# Fitting a minibinder to an archaeal acylphosphatase

How do you grip a surface that mixes glycines and alanines, which offer little side chain to hold, with greasy leucines and charges of both signs? That is the chemical problem at this site on our target, an archaeal acylphosphatase.

Here is the target: MQIRAIAIVHGKVQGVGFRAATRALALDLGVKGYVENLSDGTVRVVAEAEEDIMENFLKCIEARELFGKNIVSKMDVTRENATGEFNDFSILR

And here is our starting design, a 92-residue minibinder: MDELEEKLDDLMPEVFKAFEENESKPDEERYRELSRRIEELYREIREALRRAREAGDEEGIAFFIRLIIRIKLLARGHEKLYEYALKKAAQQ

Modelled complex:
Amino acid sequence: MQIRAIAIVHGKVQGVGFRAATRALALDLGVKGYVENLSDGTVRVVAEAEEDIMENFLKCIEARELFGKNIVSKMDVTRENATGEFNDFSILR
Amino acid sequence: MDELEEKLDDLMPEVFKAFEENESKPDEERYRELSRRIEELYREIREALRRAREAGDEEGIAFFIRLIIRIKLLARGHEKLYEYALKKAAQQ
């Protein structure tokens, strides 16, 4: 029932508070995992949640229009079976 | 060029970037100051929406409603991040 999603988020997503905003959303929805800036300018989100919660979470991230002027240009998502390894949602450095 | 949208676009990263630096350390004074600024901007947007409704400005109505949604999400996210920081500090 729980799934893992690995999302690579493209756009003007670094240096603008995107990681903290993603964490705020995750905390509100009960999503576990982490978010980190990658050296190529993208952001990686690794999340685990029930399938319906996950789809809502991913939809909100991609639609970032409500949070900030369509800063997300593209999101590449891979879905896997969850491992259950996360107990929190963290910002990695 | 809308002045209220620009204010919101400037405020959002200021609020969220603060929690990227001190994600588990509560700062009540900063939280209260940022909350006050969010609330003030919210009131400005609501007033702009009221004026747009009085004028029958349907494009303005839709625009300011979108800003209301955005600032409510900002306020919600700000609260969640602070609440989490308090919870983590209490576990120390």

All structures and binding outcomes here are a model's predictions, not measurements. Each candidate edits the current lead, initially the starting design, and its edits carry forward only if it takes over.

## 1. E20S+L81F

With E20S+L81F, the design ranks far lower. In the current lead, E20 forms a salt bridge with target R19 and hydrogen-bonds to the target backbone at R19 and A20, while L81 rests against target A20, R23 and A24. The candidate cannot be placed reliably. Serine may be too short, phenylalanine too bulky, or both.

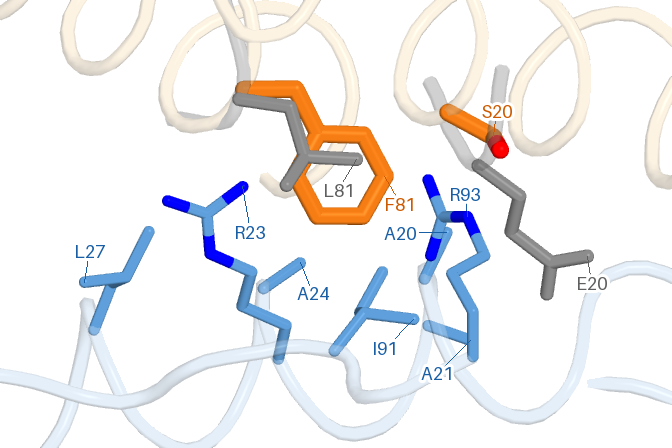
E20S+L81F laid onto the earlier pose, with old side chains gray, new ones orange and target residues, including A20, R23 and A24, blue. Throughout, dashed lines are the polar contacts of just the one model drawn; the description keeps to bonds found in a majority of the models.

## 2. L73F+R76N

L73F+R76N leaves the ranking about the same. The binder's new ring reaches target F67 as well as L66, but binder position 76 trades its salt bridge with target D28 for a hydrogen bond. Salt bridges to target K69 and D88 also disappear. Better packing may be offsetting lost charge pairing.

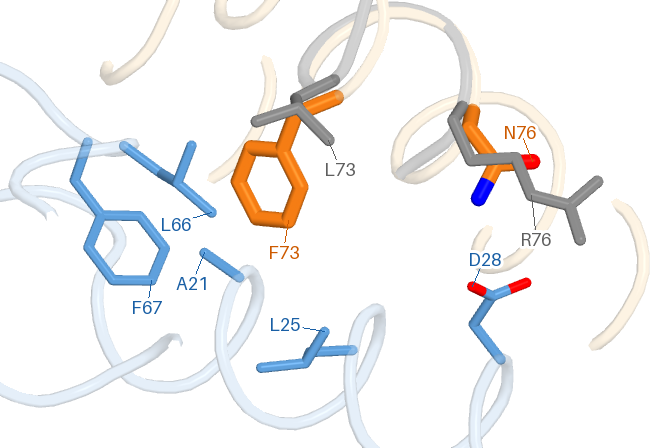
L73F+R76N beside target D28, L66 and F67.

## 3. D9L+F16M

The modelled interface deteriorates sharply with D9L+F16M. Before the edits, binder D9 pairs with target K69, and binder F16 covers target G17, A20 and A21. Afterward there is no dependable pose, so we cannot separate losing the charge from losing the ring.

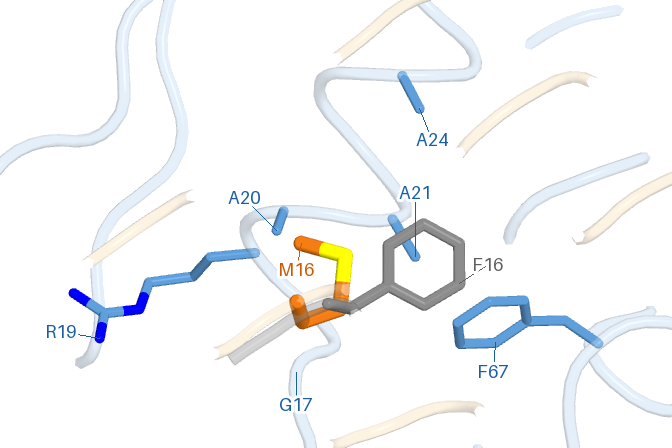
F16M laid onto the earlier pose, near target G17, A20 and A21.

## 4. L73F

L73F alone ranks higher and becomes the current lead. Where leucine meets only target L66, phenylalanine spans A21, L66 and F67, apparently filling this hydrophobic patch better. The gain comes despite lost links to target K69 and R93, and it suggests that R76N holds candidate 2 back.

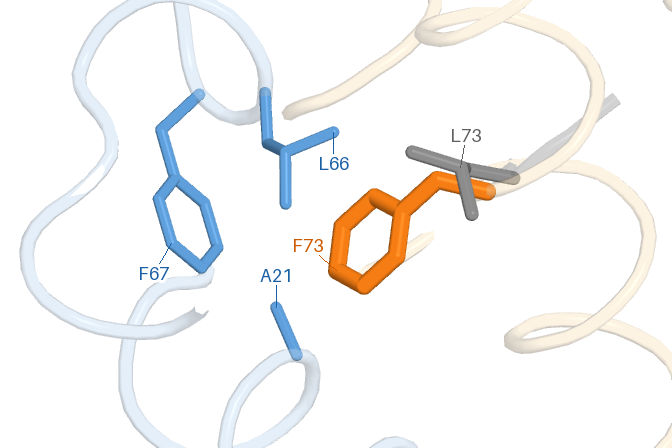
L73F among target A21, L66 and F67.

## 5. E5W+F19V

By the model, E5W+F19V is much less likely to bind. Binder E5 and F19 only graze the target, whereas W5 lies against target E65 and V19 against target A20. Elsewhere, packing on target V16 and L27 is lost, along with a hydrogen bond to G15. Perhaps the edits shift how the binder sits.

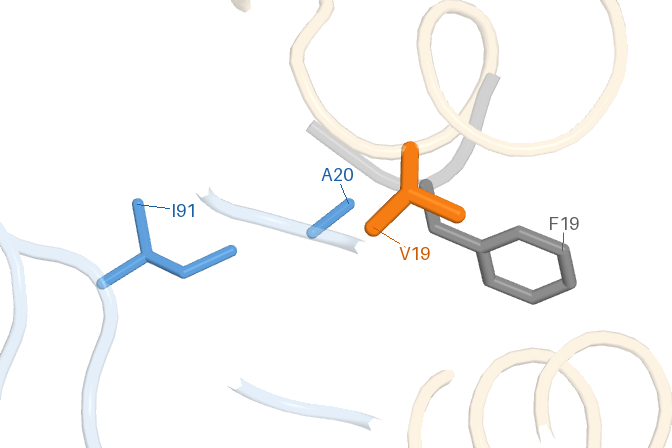
F19V near target A20 and I91.

## 6. D2N+F73M

D2N+F73M ranks lower. Binder position 2 makes no lasting contact either way. Methionine at 73 keeps target L66 and picks up E65, but gives up A21 and F67. The likelier cause is that a flexible chain covers this patch less well than a ring.

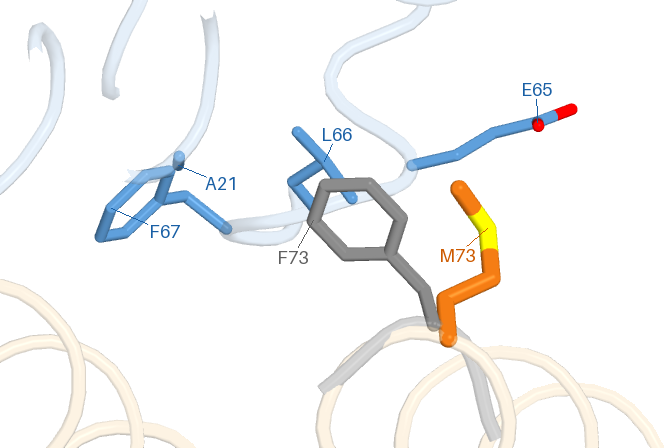
F73M with target A21, E65, L66 and F67.

## 7. R70V+Y84W

R70V+Y84W falls far below the current lead. On the binder's third helix, R70 hydrogen-bonds to the backbone of target E65, and Y84 to target R23 and D88. Valine has no polar tip and tryptophan no hydroxyl, so either edit could hurt, but no trustworthy pose emerges to tell us which.

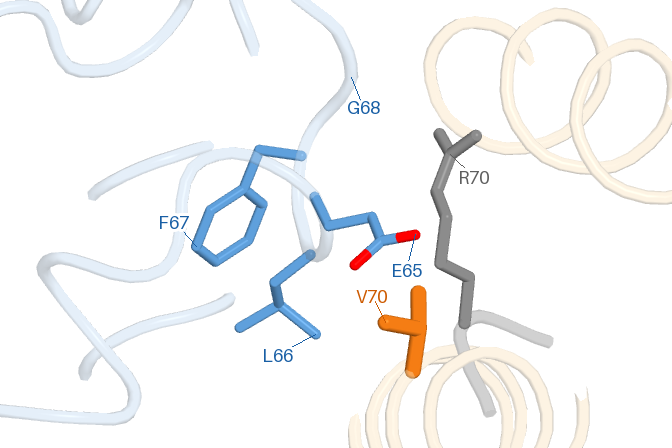
R70V beside target E65, L66, F67 and G68.

## 8. F16V+I69V

For F16V+I69V, predicted binding becomes much less likely. Binder F16 covers target G17, A20 and A21, while binder I69 merely brushes target L66. The candidate's placement is uncertain, but suspicion falls on F16V, since valine probably cannot reach across such small residues.

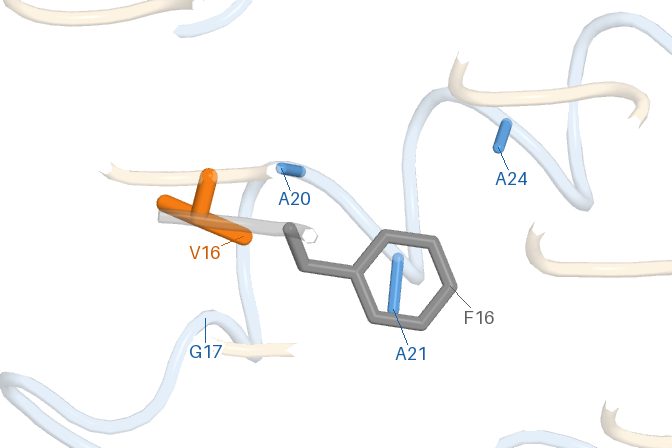
F16V facing target G17, A20, A21 and A24.

## 9. F16M+F73V

F16M+F73V ranks far lower. Both binder rings that meet target A21 are gone, and the model settles on no clear arrangement. That fits a need for broad aromatic surfaces, although neither edit is isolated.

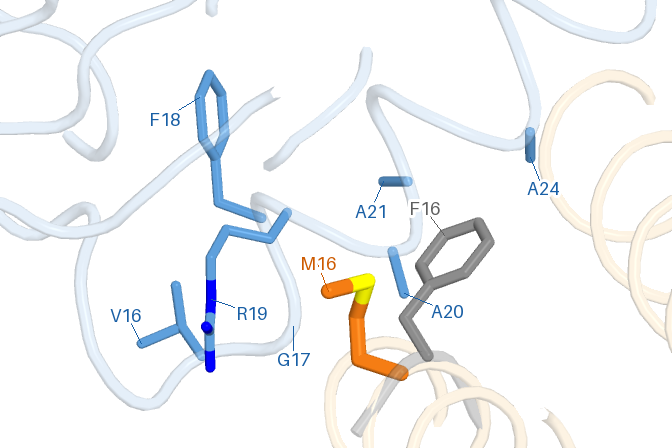
F16M superimposed on the earlier pose, with target G17, A20 and A21.

## 10. R66Q+F73L

The modelled interface deteriorates with R66Q+F73L. Binder position 66 loses only a glancing touch on target E65. Returning 73 to leucine gives up target A21 and F67, and polar links to target R23 also go. Together with candidate 4, this points to the missing ring.

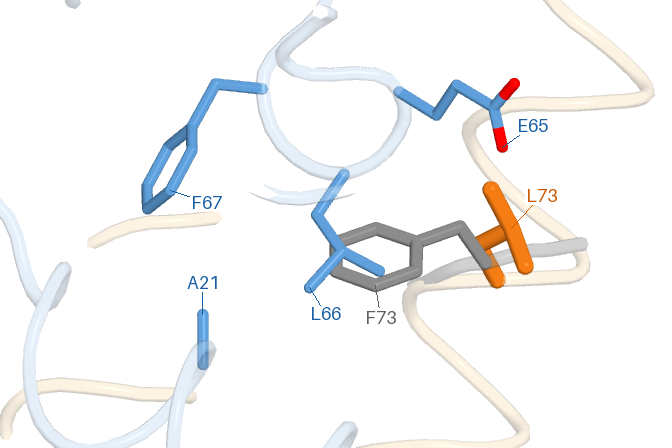
F73L near target A21, E65, L66 and F67.

## 11. K17S+K80A

K17S+K80A is less likely to bind, by the model. Binder K17 lies along target G15 and V16 and hydrogen-bonds to the G15 backbone, while binder K80 leans on target D28. Their short replacements hardly reach the surface, so lost length may matter as much as lost charge.

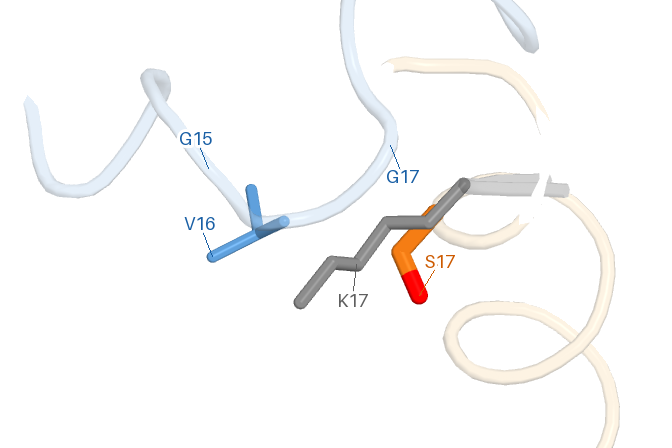
K17S beside target G15, V16 and G17.

## 12. K17L+F19Y

With K17L+F19Y the modelled interface improves, and both edits join the current lead. Binder L17 gives up lysine's hydrogen bond but covers target G15, V16 and now G17. Binder Y19, like the phenylalanine before it, only skims the target. Nonpolar packing on the target loop is a plausible explanation, though the credit belongs to the pair.

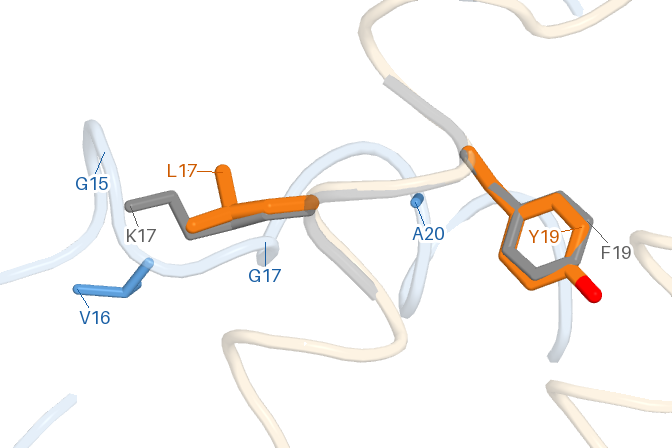
K17L+F19Y with target G15, V16, G17 and A20.

## 13. S24D+K80L

S24D+K80L ranks higher and takes over as the current lead. Binder loop position 24, previously without a stable partner, now forms a salt bridge with target R23. On the third helix, L80 keeps lysine's contact with target D28 and adds L27. Acid meets base and leucine meets leucine, and either match could contribute.

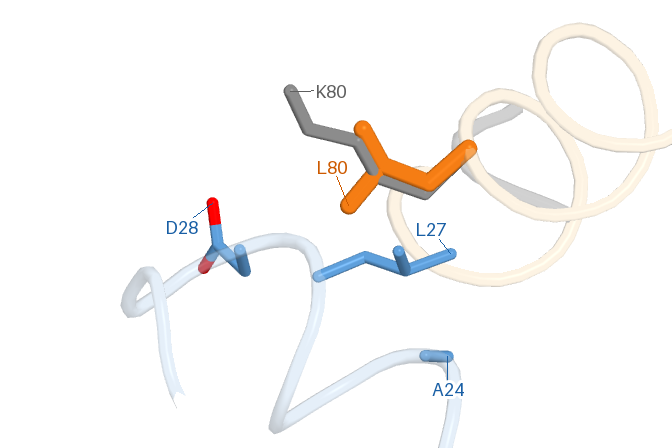
K80L against target A24, L27 and D28.

## 14. I69K+K87R

I69K+K87R makes little difference to the ranking. Binder position 69 grazes target L66 before and after, and binder position 87 has no regular contact in either form. A new hydrogen bond from binder E20 to the backbone of target F18 brings no evident benefit.

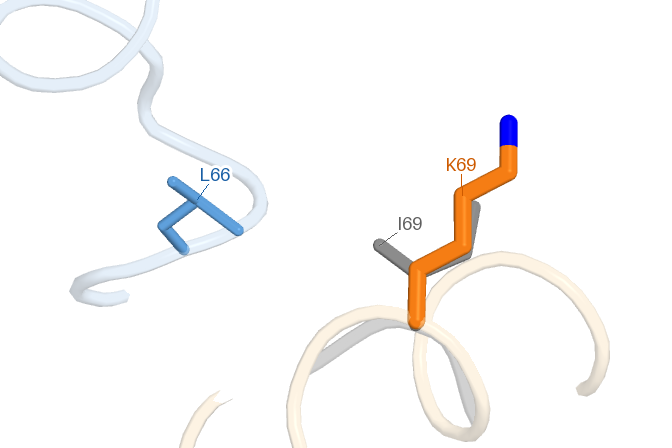
I69K next to target L66.

## 15. E23G+R66L

The modelled interface holds steady with E23G+R66L. In the current lead, E23 only brushes target R93, and glycine does likewise. Binder position 66 loses its faint touch on target E65. There seems to be little at stake at either position.

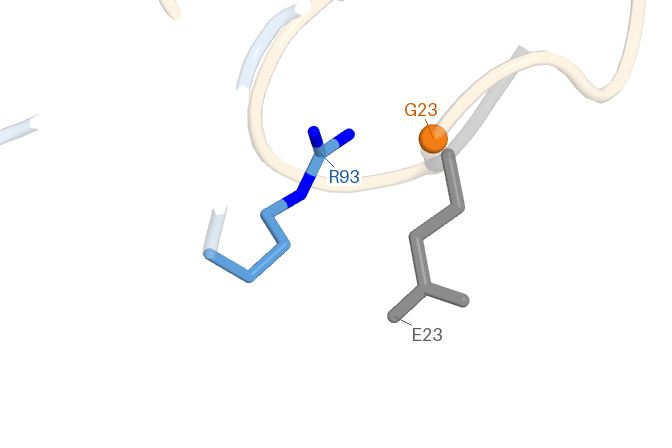
E23G near target R93.

## 16. R76E+L81I

R76E+L81I drops far down the ranking. Binder R76 forms a salt bridge with target D28, whereas glutamate makes no lasting contact and would be expected to repel that acid. Isoleucine at binder position 81 keeps target A20 and A24 but loses R23. Charge reversal and altered shape may both cost something.

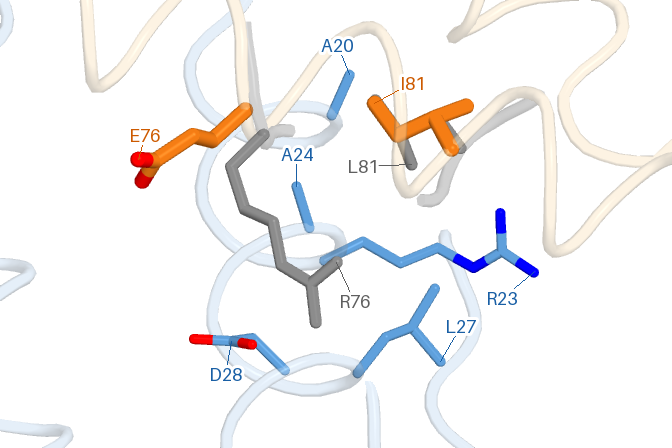
R76E+L81I with target A20, R23, A24 and D28.

## 17. E5D+L17Y

By the model, E5D+L17Y is less likely to bind. Binder position 5 stays at the fringe of target K69. Tyrosine at 17 keeps target G15 and G17 but loses V16, suggesting that its ring follows this loop less closely than leucine does.

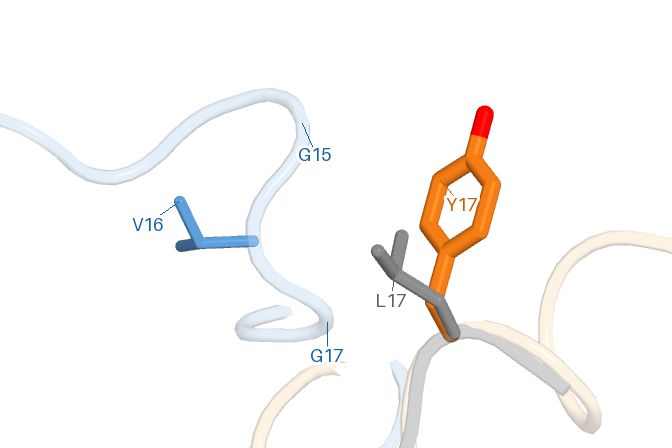
L17Y beside target G15, V16 and G17.

## 18. L17Y+R76I

L17Y+R76I ranks far lower. Tyrosine again misses target V16, and isoleucine replaces the salt bridge to target D28 with a marginal touch. The steeper fall than in candidate 17 suggests that this charge pair matters.

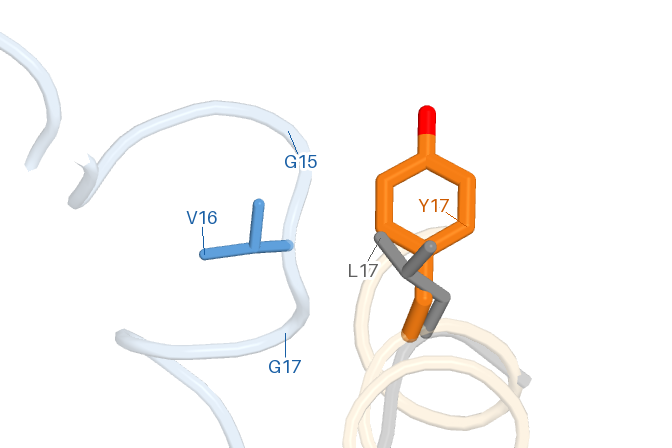
L17Y and target residues G15 through G17.

## 19. I69K

On its own, I69K ranks about level with the current lead, which stays. Isoleucine skims target L66, and lysine skims E65 and L66. This peripheral position appears to accept either a greasy or a charged side chain.

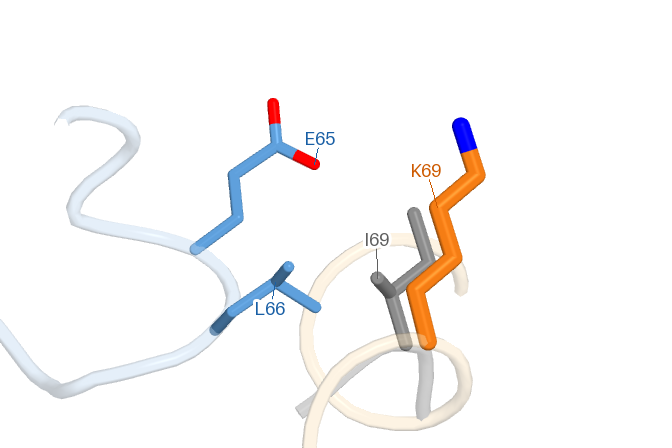
I69K near target E65 and L66.

## What this target wants

The best design overall is candidate 13, which carries K17L+F19Y+S24D+L73F+K80L. It ranks far above the start, and its interface is predicted with confidence.

Here is its sequence: MDELEEKLDDLMPEVFLAYEENEDKPDEERYRELSRRIEELYREIREALRRAREAGDEEGIAFFIRLIIRIKFLARGHELLYEYALKKAAQQ

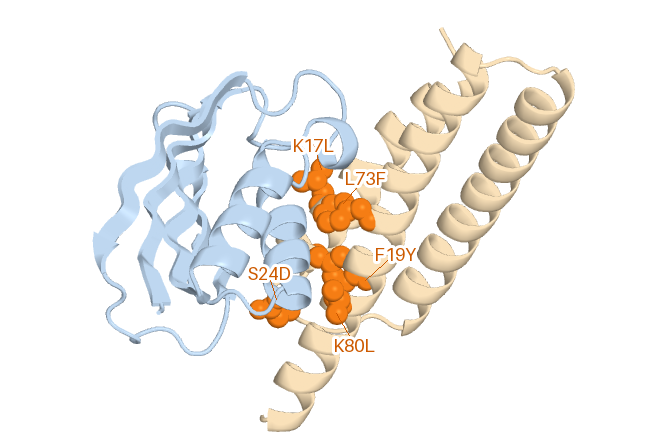
The final complex, with the target pale blue, the binder pale orange and side chains changed from the start as orange spheres.

The predictions favor aromatic rings at the center: binder F16 over target G17, A20 and A21, and binder F73 against target A21, L25, L66 and F67. F73 has the cleanest support, because its edit is tested alone. Around the rings they favor leucines, with binder L17 on the target's G15 to G17 loop, and binder L80 and L81 along the target helix running through A20 to D28. Binder M12 and P13 add further nonpolar packing.

Among the polar contacts, the predictions favor complementary charges. Binder E20 pairs with target R19 and also holds the neighboring backbone, binder D24 meets target R23, and binder R76 and K88 answer target D28 and D88. Binder Y84 combines ring packing with a hydrogen bond to target D88.

What should we avoid in the binder? The evidence comes mostly from paired edits, but it argues against removing the rings at 16 and 73, putting serine or tyrosine at 17, shortening E20 or losing the positive charge at 76. It also urges caution at R70, L81 and Y84. Once those contacts are in place, the model leaves room for variation at binder positions 23, 66, 69 and 87.